# Reading an antibody interface with diphthamide biosynthesis protein 3

Target, eukaryotic diphthamide biosynthesis protein 3: MAVFHDEVEIEDFQYDEDTETYFYPCPCGDNFSITKEDLENGEDVATCPSCSLIIKVIYDKVRGLLKGMGGVS

Starting antibody Fv: VH: QVQLVQSGAEVKKPGASVKVSCKGSGYDFTQILLHWVRQAPGQRLEWIGEIWPYNGKPRYNQKFKGRVTLTVDISASTAYMELSSLRSEDTAVYYCARIAFGPGGDDIWGQGTLVTVSS VL: DVVMTQSPLSLPVTPGEPASISCRSSQSLVAESGYTLLNWYLQKPGQSPQLLIYGASNRASGVPDRFSGSGSGTDFTLKISRVEAEDVGVYYCMQAFVGPPTFGQGTKVEIK

The predicted pose of the binder on its target:
Amino acid sequence: MAVFHDEVEIEDFQYDEDTETYFYPCPCGDNFSITKEDLENGEDVATCPSCSLIIKVIYDKVRGLLKGMGGVS
Amino acid sequence: QVQLVQSGAEVKKPGASVKVSCKGSGYDFTQILLHWVRQAPGQRLEWIGEIWPYNGKPRYNQKFKGRVTLTVDISASTAYMELSSLRSEDTAVYYCARIAFGPGGDDIWGQGTLVTVSS
Amino acid sequence: DVVMTQSPLSLPVTPGEPASISCRSSQSLVAESGYTLLNWYLQKPGQSPQLLIYGASNRASGVPDRFSGSGSGTDFTLKISRVEAEDVGVYYCMQAFVGPPTFGQGTKVEIK
């Protein structure tokens, strides 16, 4: 059973428009990440590529169409 | 060079508040989490909380929730920790730190700020 | 919260001899990838803590190779192959895997 390092609200992530990816600092010195597409598909787990820690992403799945999900800038 | 420089020692009475500052230099202040840790005399280090200056949002050790407030002033590259309703057991050295847990970050600690709470 | 337990709490050593410090966690600190969020620090008298080991076994920049870390799961060890006078101080383990970061009680190393 996976153990979440933390639970973080999506509004607290830094969004990168170029990759359409949300980032949050990982204790290991890398970042947790989850893509806009993953969120649109109902995913709520962000993973750190360096250490494979996971965090639970808190967001309103009815509002899961986050700001800019339907529009590409 | 990366530095964290803290405000000077404080002496307070029980029931008062203290606000410790931590000025960062030599790096992009907004991109790195800043942690606060304290050490009472003869005791282990104790994590108080952290703040991500990018979004100004703090996270607290539940033990201190309700008494501690972490803030930042990005234009001054300075973080603040305010602890209220002080008690004698809050006597400690308070550190701000960039804590590295892996290869991607520098482990940098401020010099510490002694806060003494006595009647 | 994850409880970190160090032993011994006091460790008098003779210069040139090895030293070993134990740290045990109340729950496993190993991520599924095998990465371990366990650090070792040295706090010299009157100074801020200094990072020695990160990820259970990786030396931080500038740390002499006489320091080594090992262990996994719940049991971790810091070893100093030949203690020098400059190594005196209090050694702490710290975890940041789940919940708030927590530290061990400290192991005071001093020259006898």

The site ran from the target's N-terminal residues V3 to E7, across D12 to Q14 and Y24 to P27, to C51 and L53. VH covered the middle, while VL reached V3, H5, C51 and L53. Binder residues are always marked VH or VL here, unmarked residues belong to the target, and numbering is sequential along each chain.

All structures were predicted, and the binding outcomes were computed from them rather than measured. Each variant was built on and compared with the template, meaning the best design up to that point.

## CDR-H2 and CDR-H3, from D12 to C28

The first variant, VH N55R, replaced an asparagine that hydrogen-bonded to the backbone of D12. With this mutation, the modelled binder held the target about as firmly. The arginine lay against D12 and bonded to the backbones of E11, D12 and F13, but the cost of ordering a flexible side chain may have cancelled the gain. The template stayed unchanged.

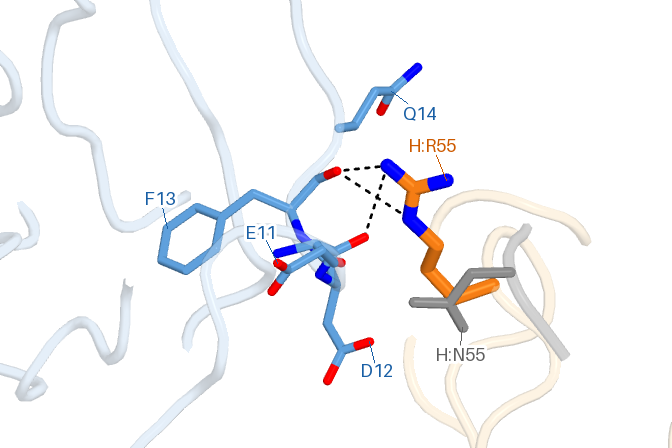
VH N55R beside E11, D12 and F13, with the old side chain gray, the new one orange and target residues blue. Dashes in these pictures mark polar contacts in a single prediction; the description keeps to bonds found in a majority of the models.

VH F101A removed a ring that rested on P27, at a position that also shared a backbone hydrogen bond with that proline. The mutation was predicted to benefit binding, and this variant became the template. Alanine kept the bond, and VL G99 gained a backbone bond to H5. Shedding the bulk may have let the Fv settle better across the site.

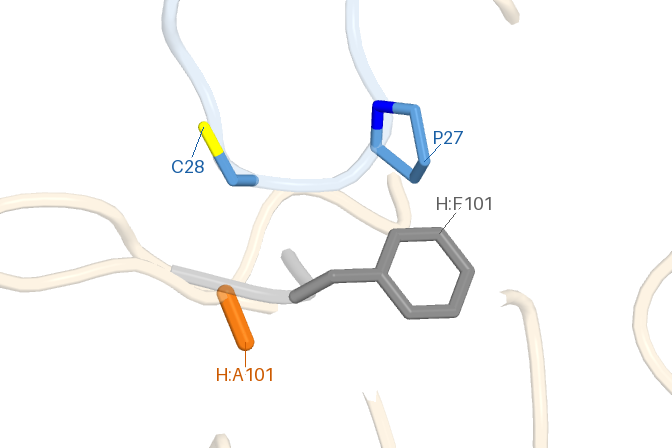
VH F101A next to P27 and C28.

VH W52I exchanged the tryptophan lying against F13, Q14, Y24 and P25 for a branched aliphatic residue. Expected affinity fell sharply. The model could not place the binder reliably, which suggested that hydrophobicity alone could not substitute for the broad indole ring.

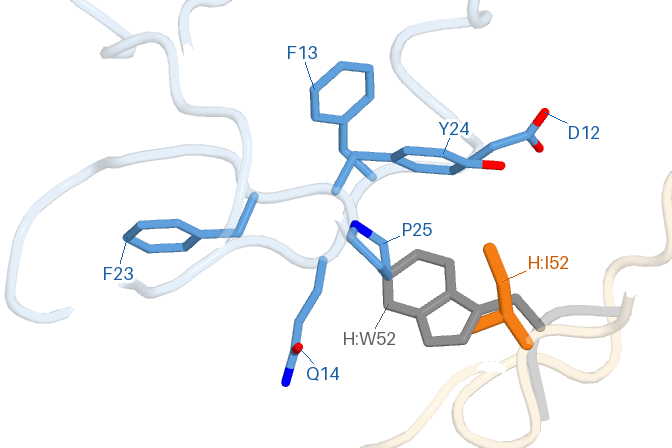
VH W52I laid onto the template's pose, with F13, Q14, Y24 and P25.

VH Q31V/A101G altered a glutamine that grazed Q14 and P25, along with the alanine bonded to P27. According to the prediction, the pair made the binder worse at holding the target. The valine only brushed P25, and the glycine lost the backbone bond. A looser CDR-H3 was a plausible cause, although neither mutation was tested alone.

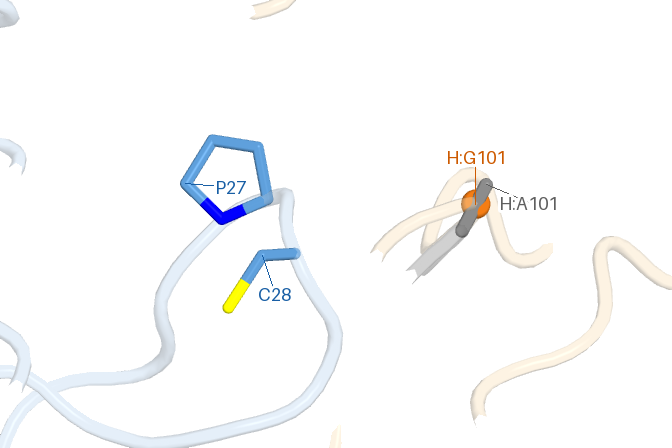
VH A101G near P27 and C28.

VH W52V/N55R changed both the tryptophan spanning F13, Q14, Y24 and P25 and the asparagine bonded to D12. Per the model, this severely impaired recognition, and no dependable binding arrangement emerged. Since VH N55R had been roughly neutral on the starting design, the loss of the tryptophan was the likelier cause.

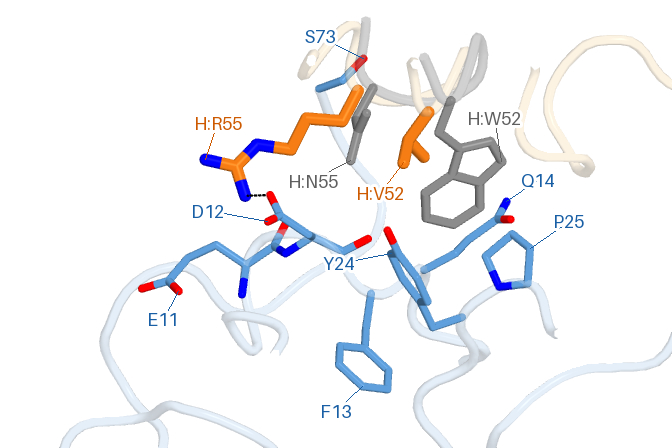
VH W52V/N55R with D12, F13, Q14, Y24 and P25.

The next variant, VH W52N/VL Y35F, put a small amide in place of the same tryptophan and took the hydroxyl off a tyrosine touching C51. Predicted binding was greatly diminished. The complex was too uncertain to read contacts from. The result fitted a need for the indole, though the VL mutation may have contributed.

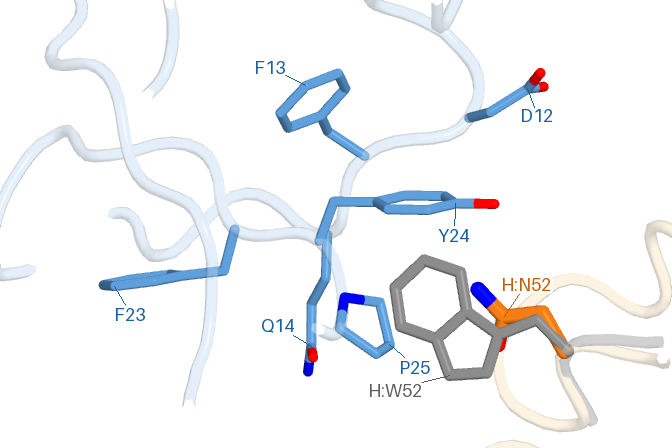
VH W52N superimposed on the template's pose, beside F13, Q14, Y24 and P25.

VH G102S added a side chain to a glycine whose backbone bonded to that of C28. With serine there, the binder held the target less firmly in the model. The bond survived, so the contacts did not explain the drop. The loop may have preferred backbone angles that glycine adopts more easily.

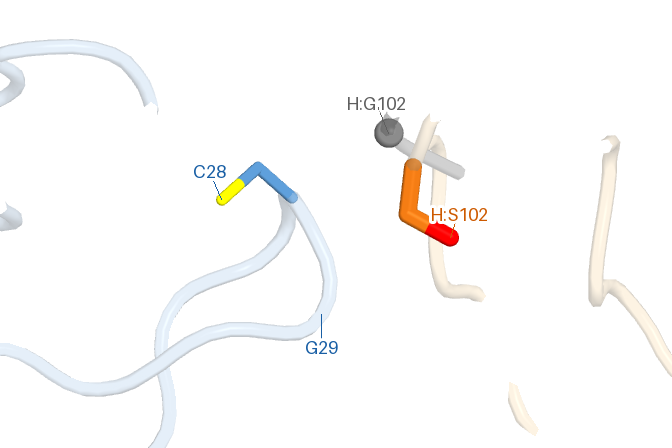
VH G102S alongside C28 and G29.

VH A101L/VL S33E enlarged the alanine bonded to P27 and put an acid in place of a serine that skimmed C51 and S52. The combination was predicted to be detrimental to binding. Leucine leaned on P27 without the backbone bond, glutamate only grazed S52, and VL G99 lost its bond to H5. That bond had also been absent with VH F101, hinting that bulk here shifted the Fv, but the glutamate's share was unknown.

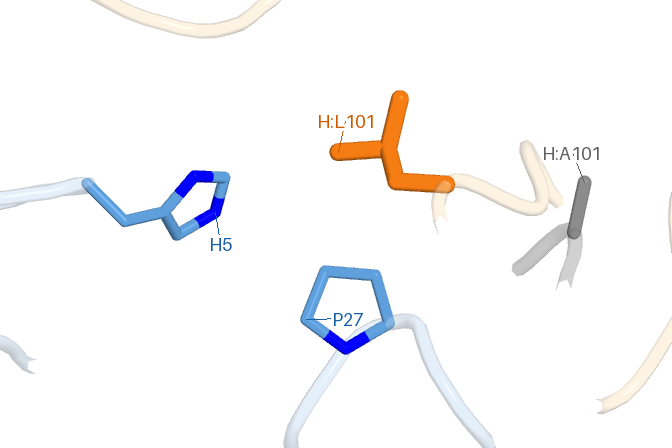
VH A101L with H5 and P27, the template laid onto the variant's pose.

VH W52S left just a small hydroxyl side chain where the indole had covered F13, Q14, Y24 and P25. Computed affinity dropped steeply, and the binder had no trustworthy placement. Serine was presumably far too short to bridge the two strands carrying those residues.

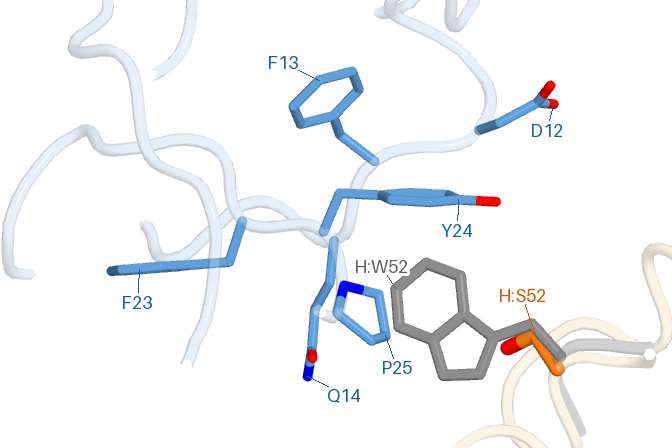
VH W52S overlaid on the template's pose, facing F13, Q14, Y24 and P25.

## CDR-L1 and the D6 salt bridge

VL L37I, made on the template carrying only VH F101A, reshaped a leucine nestled against P27, C28 and L53. According to the prediction, it made the binder better at holding the target, and it was carried forward. Isoleucine touched the same residues, so the contacts offered no clear reason. Branching nearer the backbone may have fitted this nonpolar patch more snugly.

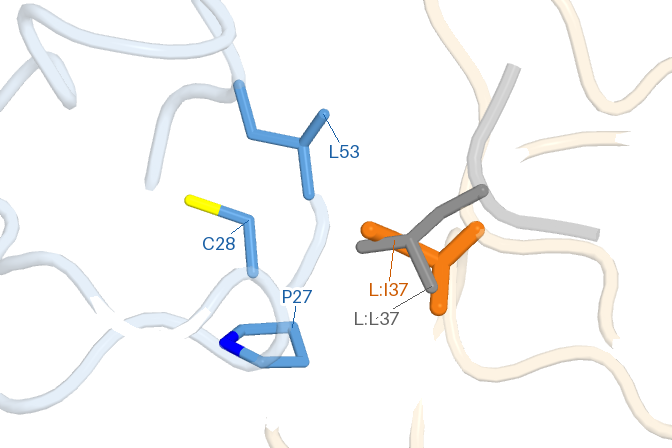
VL L37I against P27, C28 and L53.

VH I32G/R59K removed a side chain at the fringe of P25 and swapped the arginine salt-bridged to D6. Per the model, the pair enhanced recognition, and both mutations joined the template. Lysine preserved the salt bridge and glycine stayed marginal to P25, while VH K57 lost its packing against D12 and VL F97 its packing against V3. These changes did not account for the gain, and neither mutation could be credited separately.

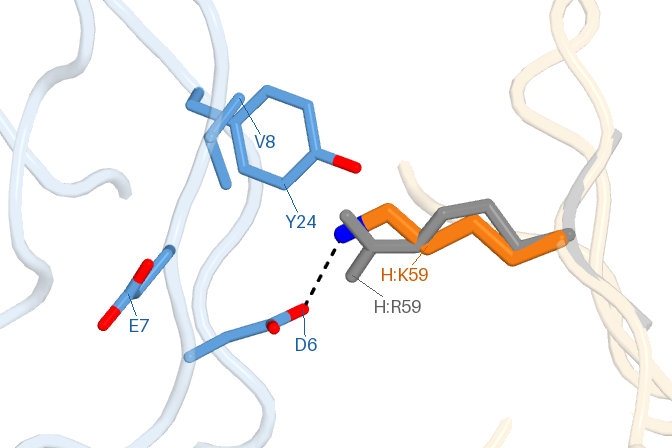
VH R59K near D6, E7, V8 and Y24.

## The C28 and G29 backbone and the neighbouring aromatic contacts

VH A100N replaced an alanine that shared a backbone hydrogen bond with G29. Predicted binding was diminished. Asparagine pressed on G29 without that bond, VH P103 lost its packing with S50, and VL I37 lost its packing with L53. VH A101 recovered a bond to P27 that the template by now lacked, but this apparently did not make up for a displaced loop.

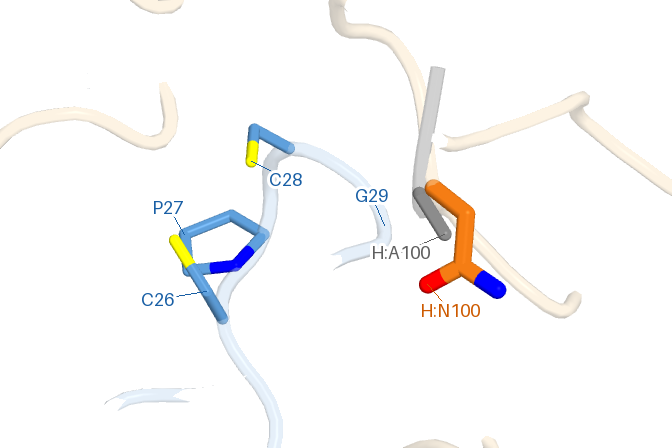
VH A100N beside C26, P27, C28 and G29.

VH A100G instead stripped the methyl from that G29-bonded alanine. With glycine, the modelled binder held the target less firmly. The bond again disappeared, leaving only glancing contact with P27, C28 and G29, although VL F97 regained V3. Alanine probably steadied the backbone without crowding it.

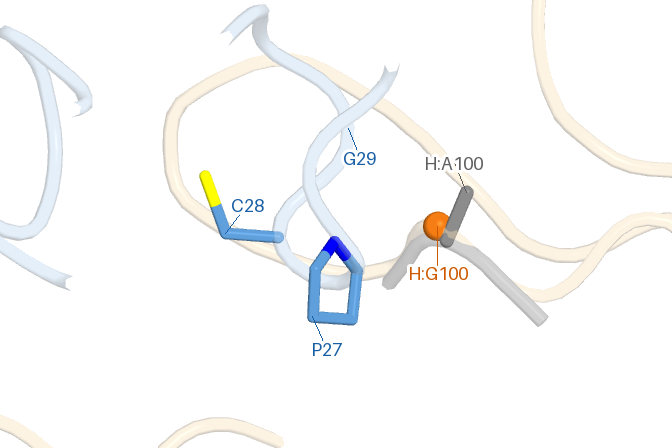
VH A100G next to P27, C28 and G29.

VH W52Y/VL F97L changed two aromatics: the tryptophan over F13, Q14, Y24 and P25, and a phenylalanine that touched L53 and bonded to H5 through its backbone. The pair was predicted to be highly detrimental to binding. Leucine kept both interactions, whereas tyrosine covered only Y24 and P25. VL G99 lost its H5 bond, while VH Q31 gained a bond to Q14 and VH K57 regained packing with D12. The smaller ring's failure to span both strands seemed the likeliest cause, though it was not isolated.

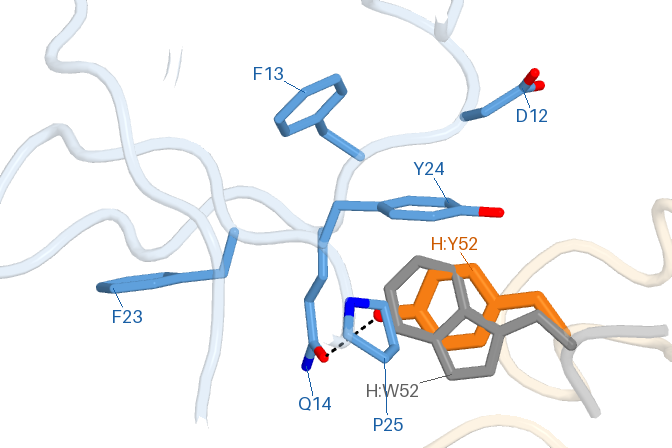
VH W52Y among F13, Q14, Y24 and P25.

VH A100Y/VL Y35F placed a ring at the alanine bonded to G29 and trimmed the tyrosine resting on C51. Expected affinity fell a long way. Phenylalanine still met C51, but the new tyrosine lay on G29 without the backbone bond. VH P103 lost its packing with C28 and S50, as did VL I37 with P27, although VH A101 bonded to P27 again. The resemblance to VH A100N suggested crowding, without excluding a cost from the VL mutation.

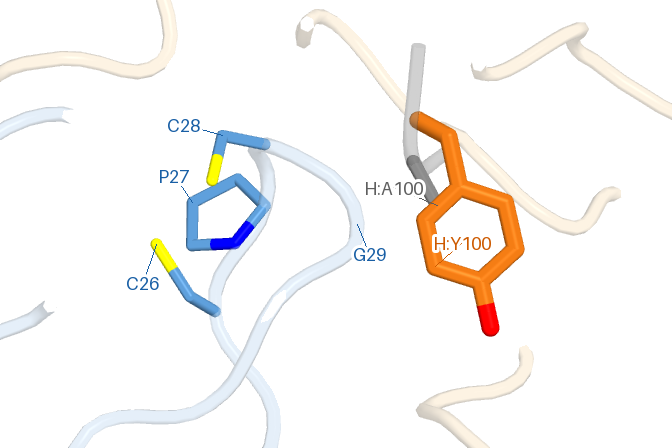
VH A100Y with C26, P27, C28 and G29.

VH Y54P/I99A replaced a tyrosine lying against Q14 and an isoleucine in faint contact with P27. According to the prediction, the binder became much worse at holding the target, with no reliable bound structure. Proline may have distorted CDR-H2, or alanine may have left CDR-H3 poorly supported.

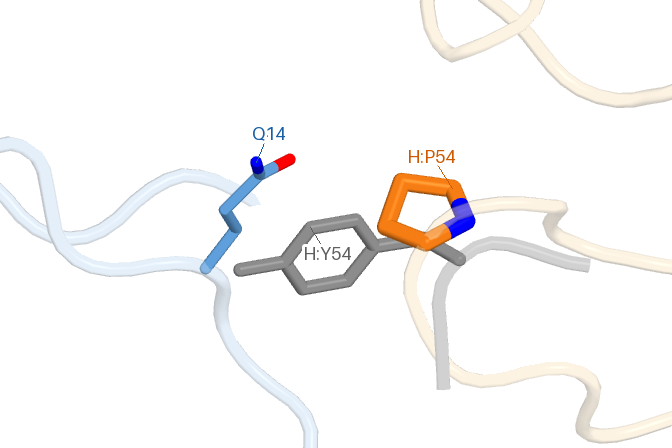
VH Y54P beside Q14.

VH L33M/P103I altered a leucine seated on Y24 and P25 and a proline touching C28 and S50. Per the model, recognition was badly impaired. Methionine retained only Y24. Isoleucine kept S50 and made its own backbone bond to C28, but the bonds from VH A100 to G29 and from VH G104 to C28 vanished. Proline may have been holding the loop in shape, though the lost P25 contact could also have mattered.

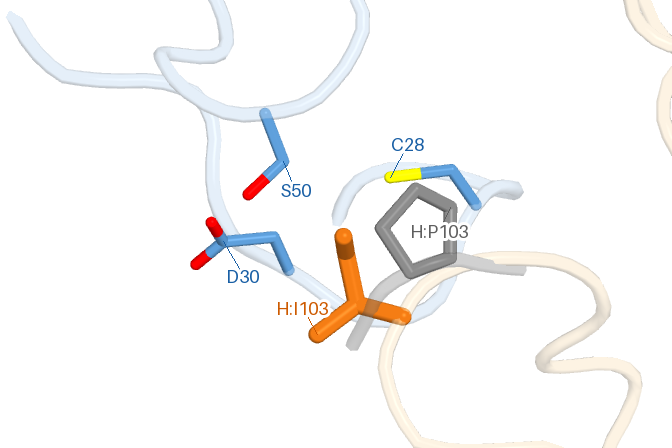
VH P103I near C28, D30 and S50.

## The whole interface

The best design combined VH I32G/R59K/F101A with VL L37I, and its predicted binding was far better than that of the starting Fv.

Final sequence: VH: QVQLVQSGAEVKKPGASVKVSCKGSGYDFTQGLLHWVRQAPGQRLEWIGEIWPYNGKPKYNQKFKGRVTLTVDISASTAYMELSSLRSEDTAVYYCARIAAGPGGDDIWGQGTLVTVSS VL: DVVMTQSPLSLPVTPGEPASISCRSSQSLVAESGYTILNWYLQKPGQSPQLLIYGASNRASGVPDRFSGSGSGTDFTLKISRVEAEDVGVYYCMQAFVGPPTFGQGTKVEIK

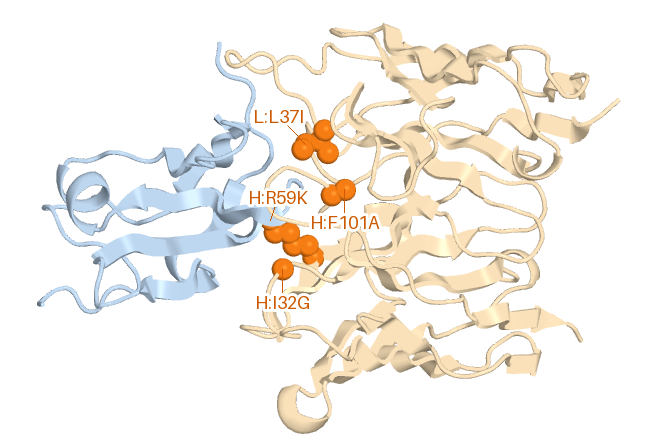
The final complex, with the target pale blue, the binder pale orange and side chains that differ from the start as orange spheres.

Above all, the predictions favored tryptophan at VH 52, spanning F13, Q14, Y24 and P25, since every variant that replaced it fared far worse. Around it, the best design kept VH L33 on Y24 and P25, VH Y54 on Q14, and lysines at VH 57 and VH 59 paired with D12 and D6. VH 55 accepted either asparagine or arginine as a hydrogen-bond donor.

Along P27 to G29, they favored a compact CDR-H3 that bound largely through its backbone, with alanines at VH 100 and VH 101 followed by glycine, proline and glycine. In VL, isoleucine was preferred at position 37, with VL Y35 retained on C51 and the CDR-L3 backbone bonded to H5. The changes they most clearly argued against were shrinking VH W52, making VH A100 larger or smaller, keeping a bulky ring at VH 101, and putting serine at VH 102.